The target is prefoldin subunit 5 from Saccharomycetales.

Target sequence: MSQQKIDLTKLNLEQLNTVKQQFSQELQHFQQSLQALLVAKNKFLECIDDIKTISAKENENQSIMMPASSSLYIPAVIKDNQMFMVDVGTGYFVDKSAQDAIIFYQKKVDKLEKESLVIQNIIKEKGISASAIDQQIRQAAVKQHEDSKRNPQSAGAA

Starting minibinder sequence: MEITVTVPRDATVDEAFRRHQEVFRAAGASPQAAARAFAQYLVAVLTADDDDPADDDTVTYRVDGERVRLIERLG

Computed backbone of the complex, before any changes:
């Protein structure tokens, strides 16, 4: 459906309510998209934090308990805390140094932050449009009520 | 069912959203399914490992009611 500017003053009350419902659903959908971007961003920020924690010098050769399954842990040693396997977005993993892995994830965080701002602006603009629709609905309801006082037969059209 | 959406690489966020709504509606899917697909599309595009653009992103989703899963992205 292409987005064209609609002259709200030419819509009756029923049409205005339909347009309002559509804009409200779209607003909710953009808010959901924003949440998806924030979840992805936080995931990558956690990856960065984990890399910084694990790559600290005191964790070289650290003994850990590695899960082999949900019910079985095995003792292990972090032999090389400077190299990481990074998912490059297709389920394919590439080895990266701690510094390169942090840069890789920070680049993704930056893209997500920029796009989150774009979506926030869209949400703001749609909120302004929703307020304009509400104003037109109130004006149309007042006019319909005044018309029903003068011509009761028209009151049954709603 | 499977739904394929093609989005121009230079599309704005709002245009990409509208395209998902149009294609899903034409296929008989709900606006909620389209929104879930769009959210997955955004994450996939923004977290892709390169800025090496094809002219279009073509994305295929498996849709079951309001459950949507991105299964393929060519772009």
């Amino acid at each position: 459906m292409s987005q064209q500017k609609i002259d709200l003053t030419k819509l009756n009350l029923e049409q205005l309510n339909t347009v309002k419902q559509q804009f409200s659903q779209e607003l909710q959908h953009f808010q959901q998209s924003l949440q998806a971007l924030l979840v992805a961003k936080n995931k990558f920020l956690e990856c960065i934090d984990d890399i910084k924690t694990i790559s600290a010098k005191e964790n070289e050769n650290q003994s850990i308990m590695m899960p082999a399954s949900s019910s079985l842990y095995i003792p292990a040693v972090i032999k090389d805390n400077q190299m990481f396997m990074v998912d490059v977005g297709t389920g394919y993993f590439v080895d990266k140094s701690a510094q390169d892995a942090i840069i890789f994830y920070q680049k993704k965080v930056d893209k997500l932050e920029k796009e989150s701002l774009v979506i926030q602006n869209i949400i703001k603009e749609k909120g302004i449009s929703a307020s304009a629709i509400d104003q037109q609905i109130r004006q149309a309801a007042v006019k319909q009520h005044e018309d029903s006082k003068r011509n009761p037969q028209s009151a049954g059209a709603a | 069912m499977e739904i394929t959406v093609t989005v121009p690489r230079d599309a704005t966020v709002d245009e990409a959203f509208r395209r998902h709504q149009e294609v899903f509606r034409a296929a008989g899917a709900s606006p909620q399914a389209a929104a879930r697909a769009f959210a997955q599309y955004l994450v996939a595009v923004l977290t892709a490992d390169d800025d090496d653009p094809a002219d279009d992103d073509t994305v295929t989703y498996r849709v079951d009611g309001e459950r949507v899963r991105l299964i393929e992205r060519l772009g």

Every structure and binding outcome here is predicted by computation, and none has been measured.

## Positions 21 and 51

What happens when the binder takes glutamine 21 to leucine and aspartate 51 to asparagine?

The pair is predicted to weaken binding, so the starting design remains the template, the best design so far. Position 21 loses a faint contact with target His29, and position 51 its salt bridge to target Lys111. The lost charge pair may matter, but neither edit is tested alone.

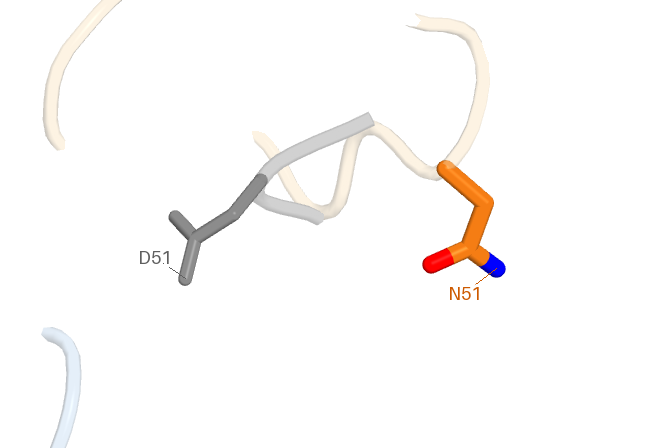
Aspartate 51 to asparagine, with the old side chain (gray) overlaid on the new (orange) and no target residue (otherwise blue) near enough to draw. Dashes in these pictures mark polar contacts in a single prediction; a bond that most other predictions lack is treated as absent in the text.

## Position 13

How does valine 13 to aspartate fare?

The calculation disfavors it, and the template stays. Binder Val13 rests against target Val118, Ile119 and Ile122, whereas aspartate finds no lasting partner. Binder Arg18 also loses its salt bridge to target Glu26, and binder Leu46 leaves target Leu37. In this template, a charge seems poorly accommodated beside the hydrophobic patch.

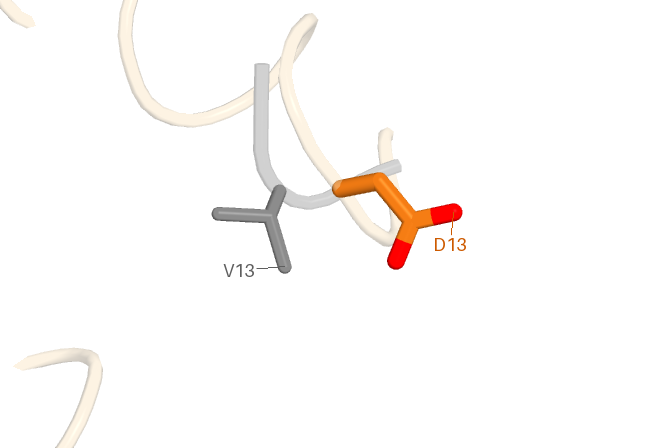
Valine 13 to aspartate, overlaid in the new pose, with no target residue close enough to show.

## Position 42

What comes of changing leucine 42 to isoleucine?

This edit is predicted to be very harmful and is dropped. Leu42, in the binder's second helix, only grazes target Ser33, Leu37, Glu115 and Ile119, yet the variant cannot be placed reliably. Branching next to the backbone may crowd the helix, though those light contacts do not explain so large a loss.

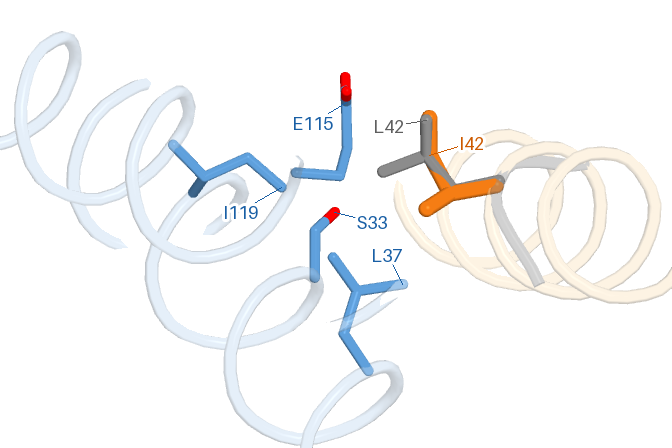
Leucine 42 to isoleucine, laid onto the earlier pose beside target Ser33, Leu37, Glu115 and Ile119.

## Position 22

Does glutamate 22 to lysine make a difference?

The reversal is predicted to be harmless, with no gain to keep. Neither side chain holds a contact with the target, which probably explains why the charge matters so little.

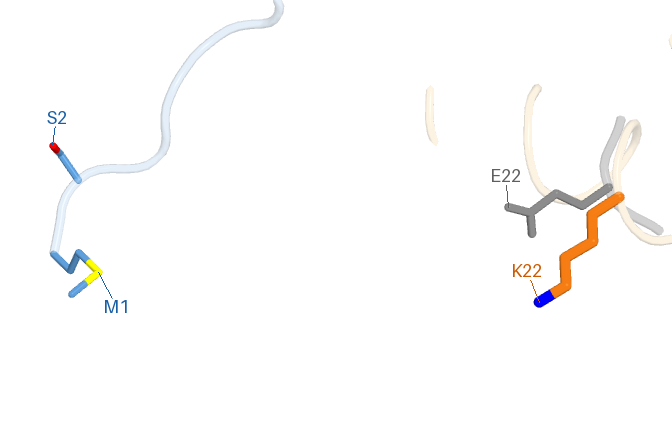
Glutamate 22 to lysine, with target Met1 and Ser2.

## Position 49

What is the effect of aspartate 49 to phenylalanine?

Predicted binding hardly moves, and the template stands. In a binder loop, Asp49 brushes target Val88, Phe104 and Lys108. The new ring settles against Val88, and the backbone of binder Ala48 gains a hydrogen bond to Lys108. Added contacts need not bring a net benefit.

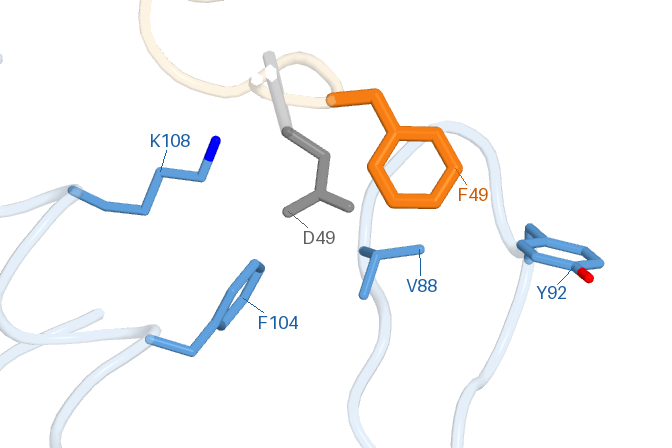
Aspartate 49 to phenylalanine, with target Val88, Tyr92, Phe104 and Lys108.

## Position 32

How does the binder respond to glutamine 32 to leucine?

The edit is strongly disfavored by the calculation and is discarded. Binder Gln32 only skims target His29, but with leucine no dependable pose emerges. That slight contact leaves the result unexplained.

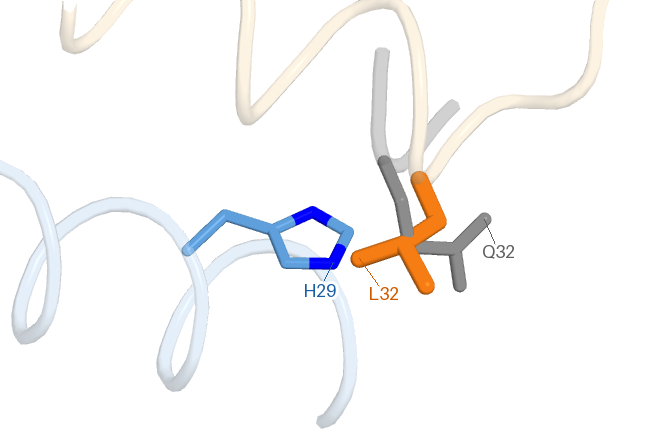
Binder glutamine 32 to leucine, with target His29.

## Positions 38 and 42

What follows from phenylalanine 38 to valine with leucine 42 to serine?

Binding is predicted to weaken sharply, so neither is kept. Binder Phe38 lies against target Phe30 and Ser33, with Leu42 one helical turn along, and the variant has no reliable placement. Shrinking both side chains may hollow out the binding face, though their effects cannot be separated.

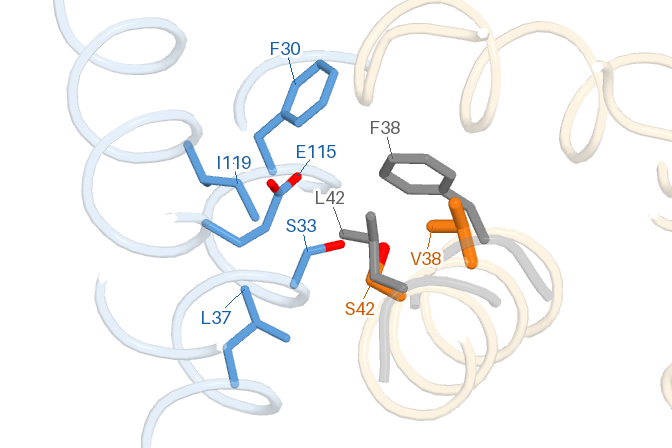
Phenylalanine 38 to valine and leucine 42 to serine, with target Phe30, Ser33, Leu37, Glu115 and Ile119.

## Position 14

What does aspartate 14 to glutamate do?

It is predicted to strengthen binding, and this variant becomes the template. On the binder's first helix, Asp14 scarcely reaches target Phe30, Ile122 and Lys126. Glutamate lies against Ile122 and forms a salt bridge with Lys126. The charge is unchanged, so the reach of one extra methylene is the likely benefit.

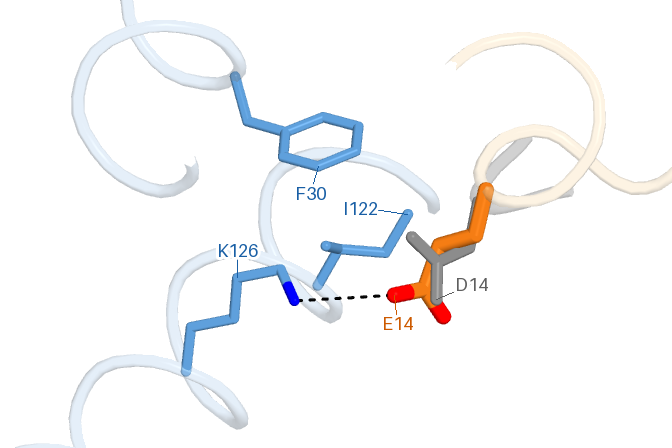
Aspartate 14 to glutamate, with target Phe30, Ile122 and Lys126.

## Positions 42 and 49

How do leucine 42 to asparagine and aspartate 49 to asparagine fare together?

The calculation has no clear preference, so the template is retained. Binder Asn42 replaces leucine's glancing contacts with hydrogen bonds to target Ser33 and Glu115, also packing against the latter. Position 49 keeps its faint contacts, while binder Leu46 loses target Leu37. The polar gains may offset the lost packing.

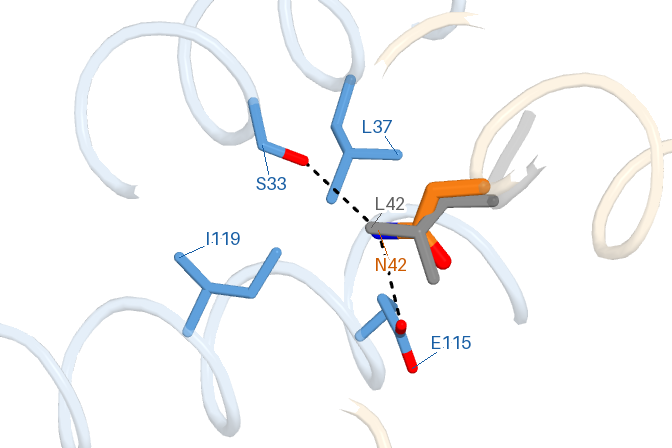
Leucine 42 to asparagine, with target Ser33, Leu37, Glu115 and Ile119.

## Positions 14 and 51

What about glutamate 14 to alanine with aspartate 51 to glutamine?

The combination is predicted to be very harmful and is set aside. Alanine gives up the packing on target Ile122 and the salt bridge to target Lys126. Binder position 51 has no stable contact in this template or the variant. The visible loss is at 14, but an effect on the loop cannot be excluded.

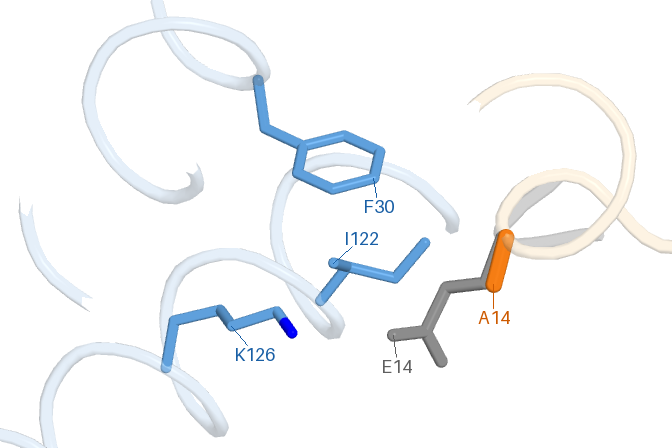
Glutamate 14 to alanine, with target Phe30, Ile122 and Lys126.

## Charge at position 14

What results from glutamate 14 to arginine?

Binding is predicted to stay about level, and glutamate remains. Arginine still leans on target Ile122 but bridges to target Glu125 instead of Lys126, now a nearby like charge. With an acid and a base side by side, the target can apparently partner either sign.

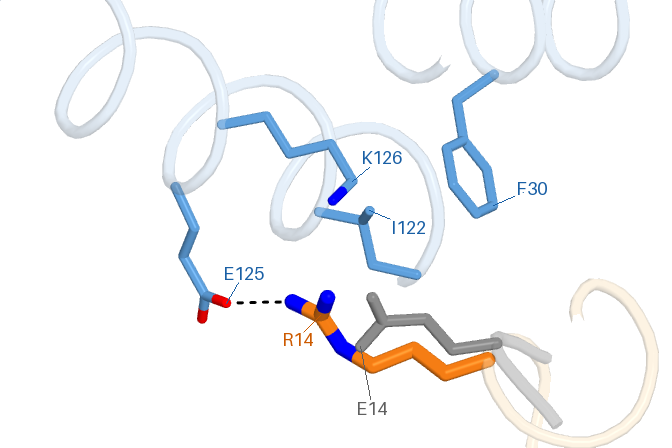
Glutamate 14 to arginine, with target Phe30, Ile122, Glu125 and Lys126.

## Positions 14 and 51 again

How does glutamate 14 to aspartate combine with aspartate 51 to proline?

The calculation strongly disfavors the pair, leaving the template unchanged. Binder Asp14 falls back to marginal contact with target Ile122 and Lys126, undoing the earlier gain. Proline, like the aspartate it replaces, has no steady partner, but its rigidity might add a cost by reshaping the loop.

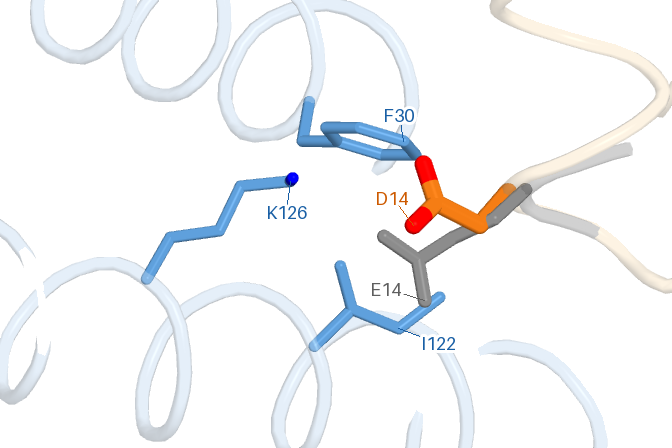
Glutamate 14 to aspartate, with target Phe30, Ile122 and Lys126.

## Positions 13 and 46

What happens with valine 13 to aspartate plus leucine 46 to threonine?

Together they are predicted to be helpful, and both enter the template. Binder position 13 moves from target Ile122 to Ile119, despite the like charge of target Glu115 nearby. Position 46 keeps target Leu112 and Glu115 and trades Leu37 for Lys111.

Elsewhere, binder Leu42 gains packing on target Ile119, binder Thr47 shifts its packing from target Phe44 to Lys108, and the backbone of binder Ala48 hydrogen-bonds to target Lys111. Aspartate alone is disfavored in the starting design, so a reseated interface may be what accommodates it here. Threonine is never tested alone.

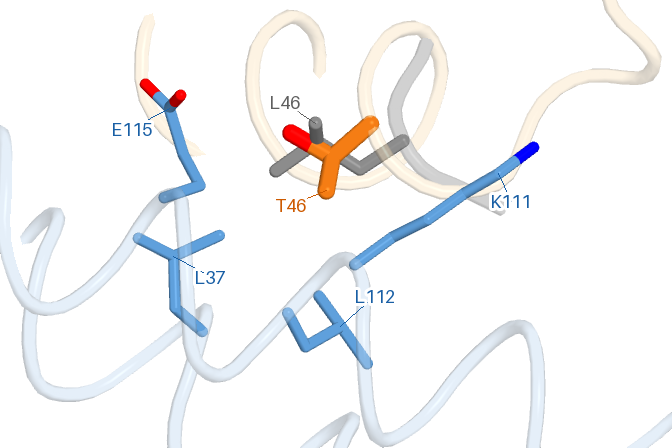
Leucine 46 to threonine, with target Leu37, Lys111, Leu112 and Glu115.

## Length at position 13

Does aspartate 13 to glutamate change the prediction?

The edit is predicted to be harmless but is not adopted. The longer side chain keeps target Ile119 and adds packing on target Glu115 and Val118. It still puts a negative charge near Glu115, which may limit any benefit.

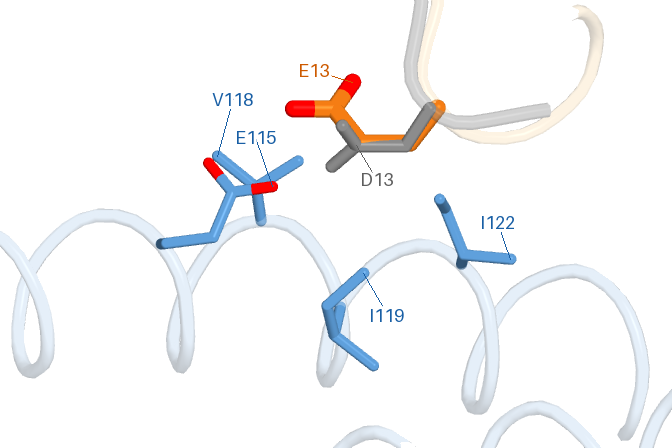
Aspartate 13 to glutamate, with target Glu115, Val118, Ile119 and Ile122.

## A ring at position 13

How does aspartate 13 to proline compare?

It is neither favored nor disfavored, so aspartate stays. Proline removes the like-charge pairing with target Glu115 and covers target Val118, Ile119 and Ile122, while binder Leu42 gains packing on target Leu37 and Glu115. The contacts do not explain why no benefit follows.

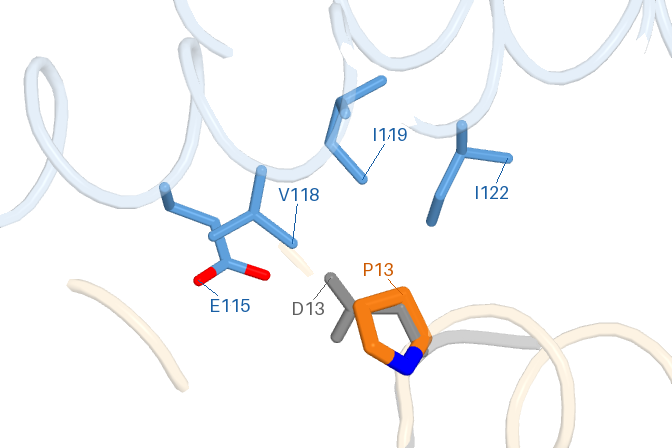
Aspartate 13 to proline, with target Glu115, Val118, Ile119 and Ile122.

## Position 38

What is the outcome of phenylalanine 38 to histidine?

The swap is predicted to weaken binding and is rejected. Phenylalanine sits against target Phe30 and Ser33, whereas histidine packs and hydrogen-bonds with target His29. Binder Ala39 also loses Ser33. The new bond, and binder Glu14 parting from the like charge of target Glu125, seemingly cannot repay the lost aromatic packing.

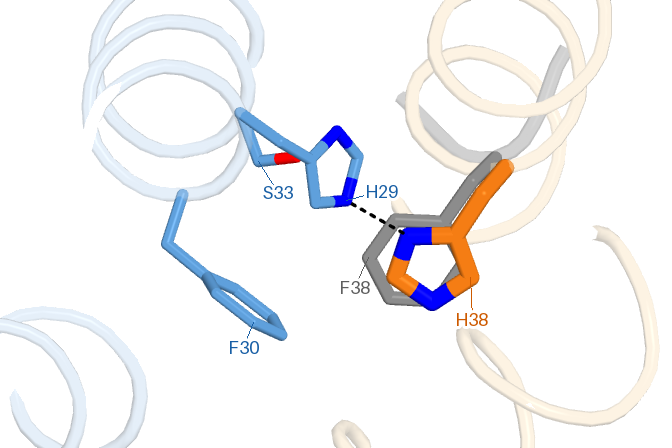
Phenylalanine 38 to histidine, with target His29, Phe30 and Ser33.

## Positions 14 and 32

Where do glutamate 14 to alanine and glutamine 32 to methionine lead?

They are predicted to weaken binding greatly, and the template holds. Binder Glu14 engages target Ile122 and Lys126, and binder Gln32 lightly touches target Gln25 and His29. The variant yields no trustworthy pose. This echoes leucine at 32 and casts suspicion on methionine, although alanine may contribute.

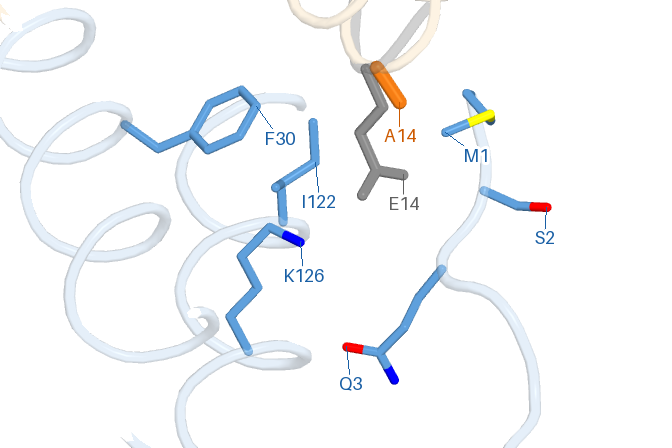
Glutamate 14 to alanine, laid onto the earlier pose, with target residues including Phe30, Ile122 and Lys126.

## Positions 35 and 48

What do alanine 35 to isoleucine and alanine 48 to serine bring?

This variant is heavily disfavored by the calculation and goes no further. Binder Ile35 keeps target His29 and adds target Gln32, while position 48 retains its backbone bond to target Lys111. The binder's own Gln32 now hydrogen-bonds to the target's Gln32, binder Leu42 gains target Leu37 and Glu115, and binder Ala39 loses target Ser33. Bulk at 35 may shift the helix, but the contacts give no clear cause.

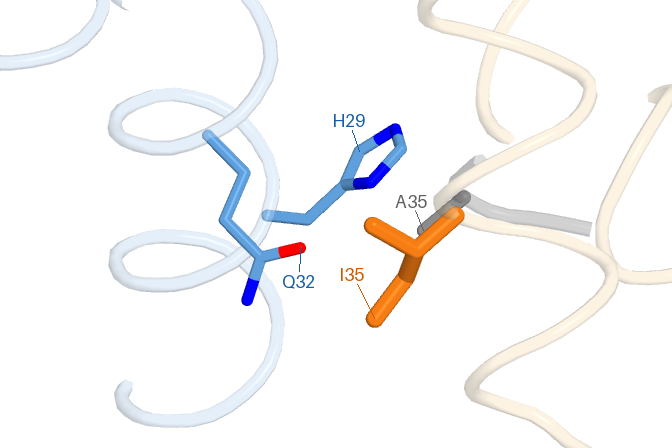
Alanine 35 to isoleucine, with target His29 and Gln32.

## Size at position 14

How does glutamate 14 to threonine turn out?

It is predicted to be harmless, without displacing the template. Threonine only brushes target Phe30 and Ile122, losing both the salt bridge to target Lys126 and the like-charge contact with target Glu125. These changes may roughly cancel, and the bridge appears dispensable in this template.

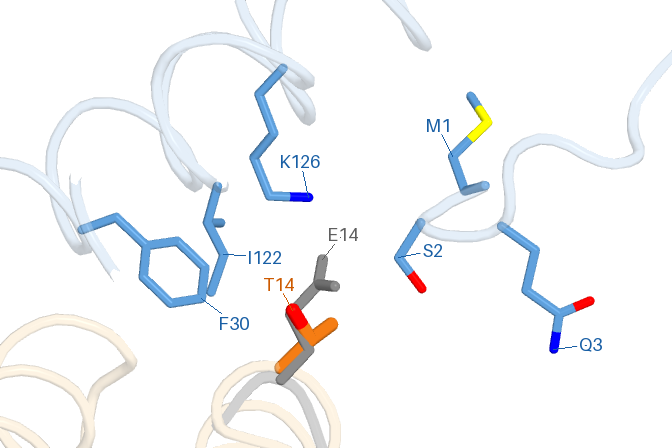
Glutamate 14 to threonine, with target residues including Phe30, Ile122 and Lys126.

## The resulting design

The best design carries valine 13 to aspartate, aspartate 14 to glutamate and leucine 46 to threonine. The calculation strongly favors it over the start and models its interface with confidence.

Final sequence: MEITVTVPRDATDEEAFRRHQEVFRAAGASPQAAARAFAQYLVAVTTADDDDPADDDTVTYRVDGERVRLIERLG

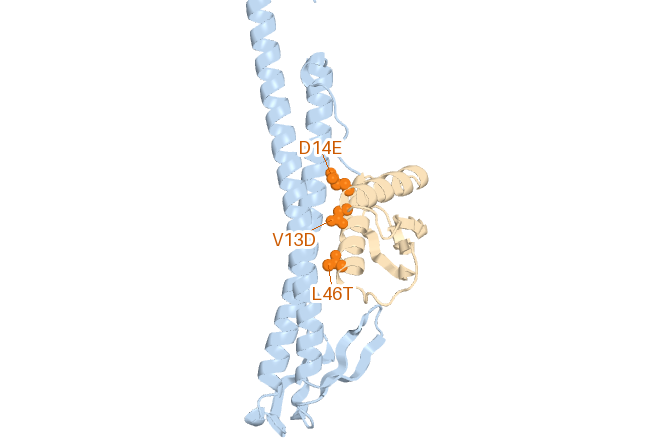
The final complex, with the target pale blue, the binder pale orange and the side chains changed from the start as orange spheres.

The predictions favor a binder that presents two helices. On the first, Phe17 meets target Glu26, His29 and Phe30, though it is never edited. Position 14, beside target Ile122, does better with glutamate than aspartate, and arginine or threonine can match glutamate. Position 13 depends on context, accepting aspartate, glutamate or proline once Glu14 and Thr46 are present.

On the second helix, the predictions favor phenylalanine at 38 against target Phe30, leucine or asparagine at 42, and threonine at 46 alongside Asp13. Binder Ala35, Ala39, Val43 and Thr47 supply further packing with compact side chains, and the backbone at 47 and 48 hydrogen-bonds to target Lys108 and Lys111.

The predictions argue against isoleucine at 42, histidine at 38 and a hydrophobic replacement for binder Gln32. Bulk at 35, alanine at 14 and replacing binder Asp51 also look risky, though each is disfavored only as part of a pair.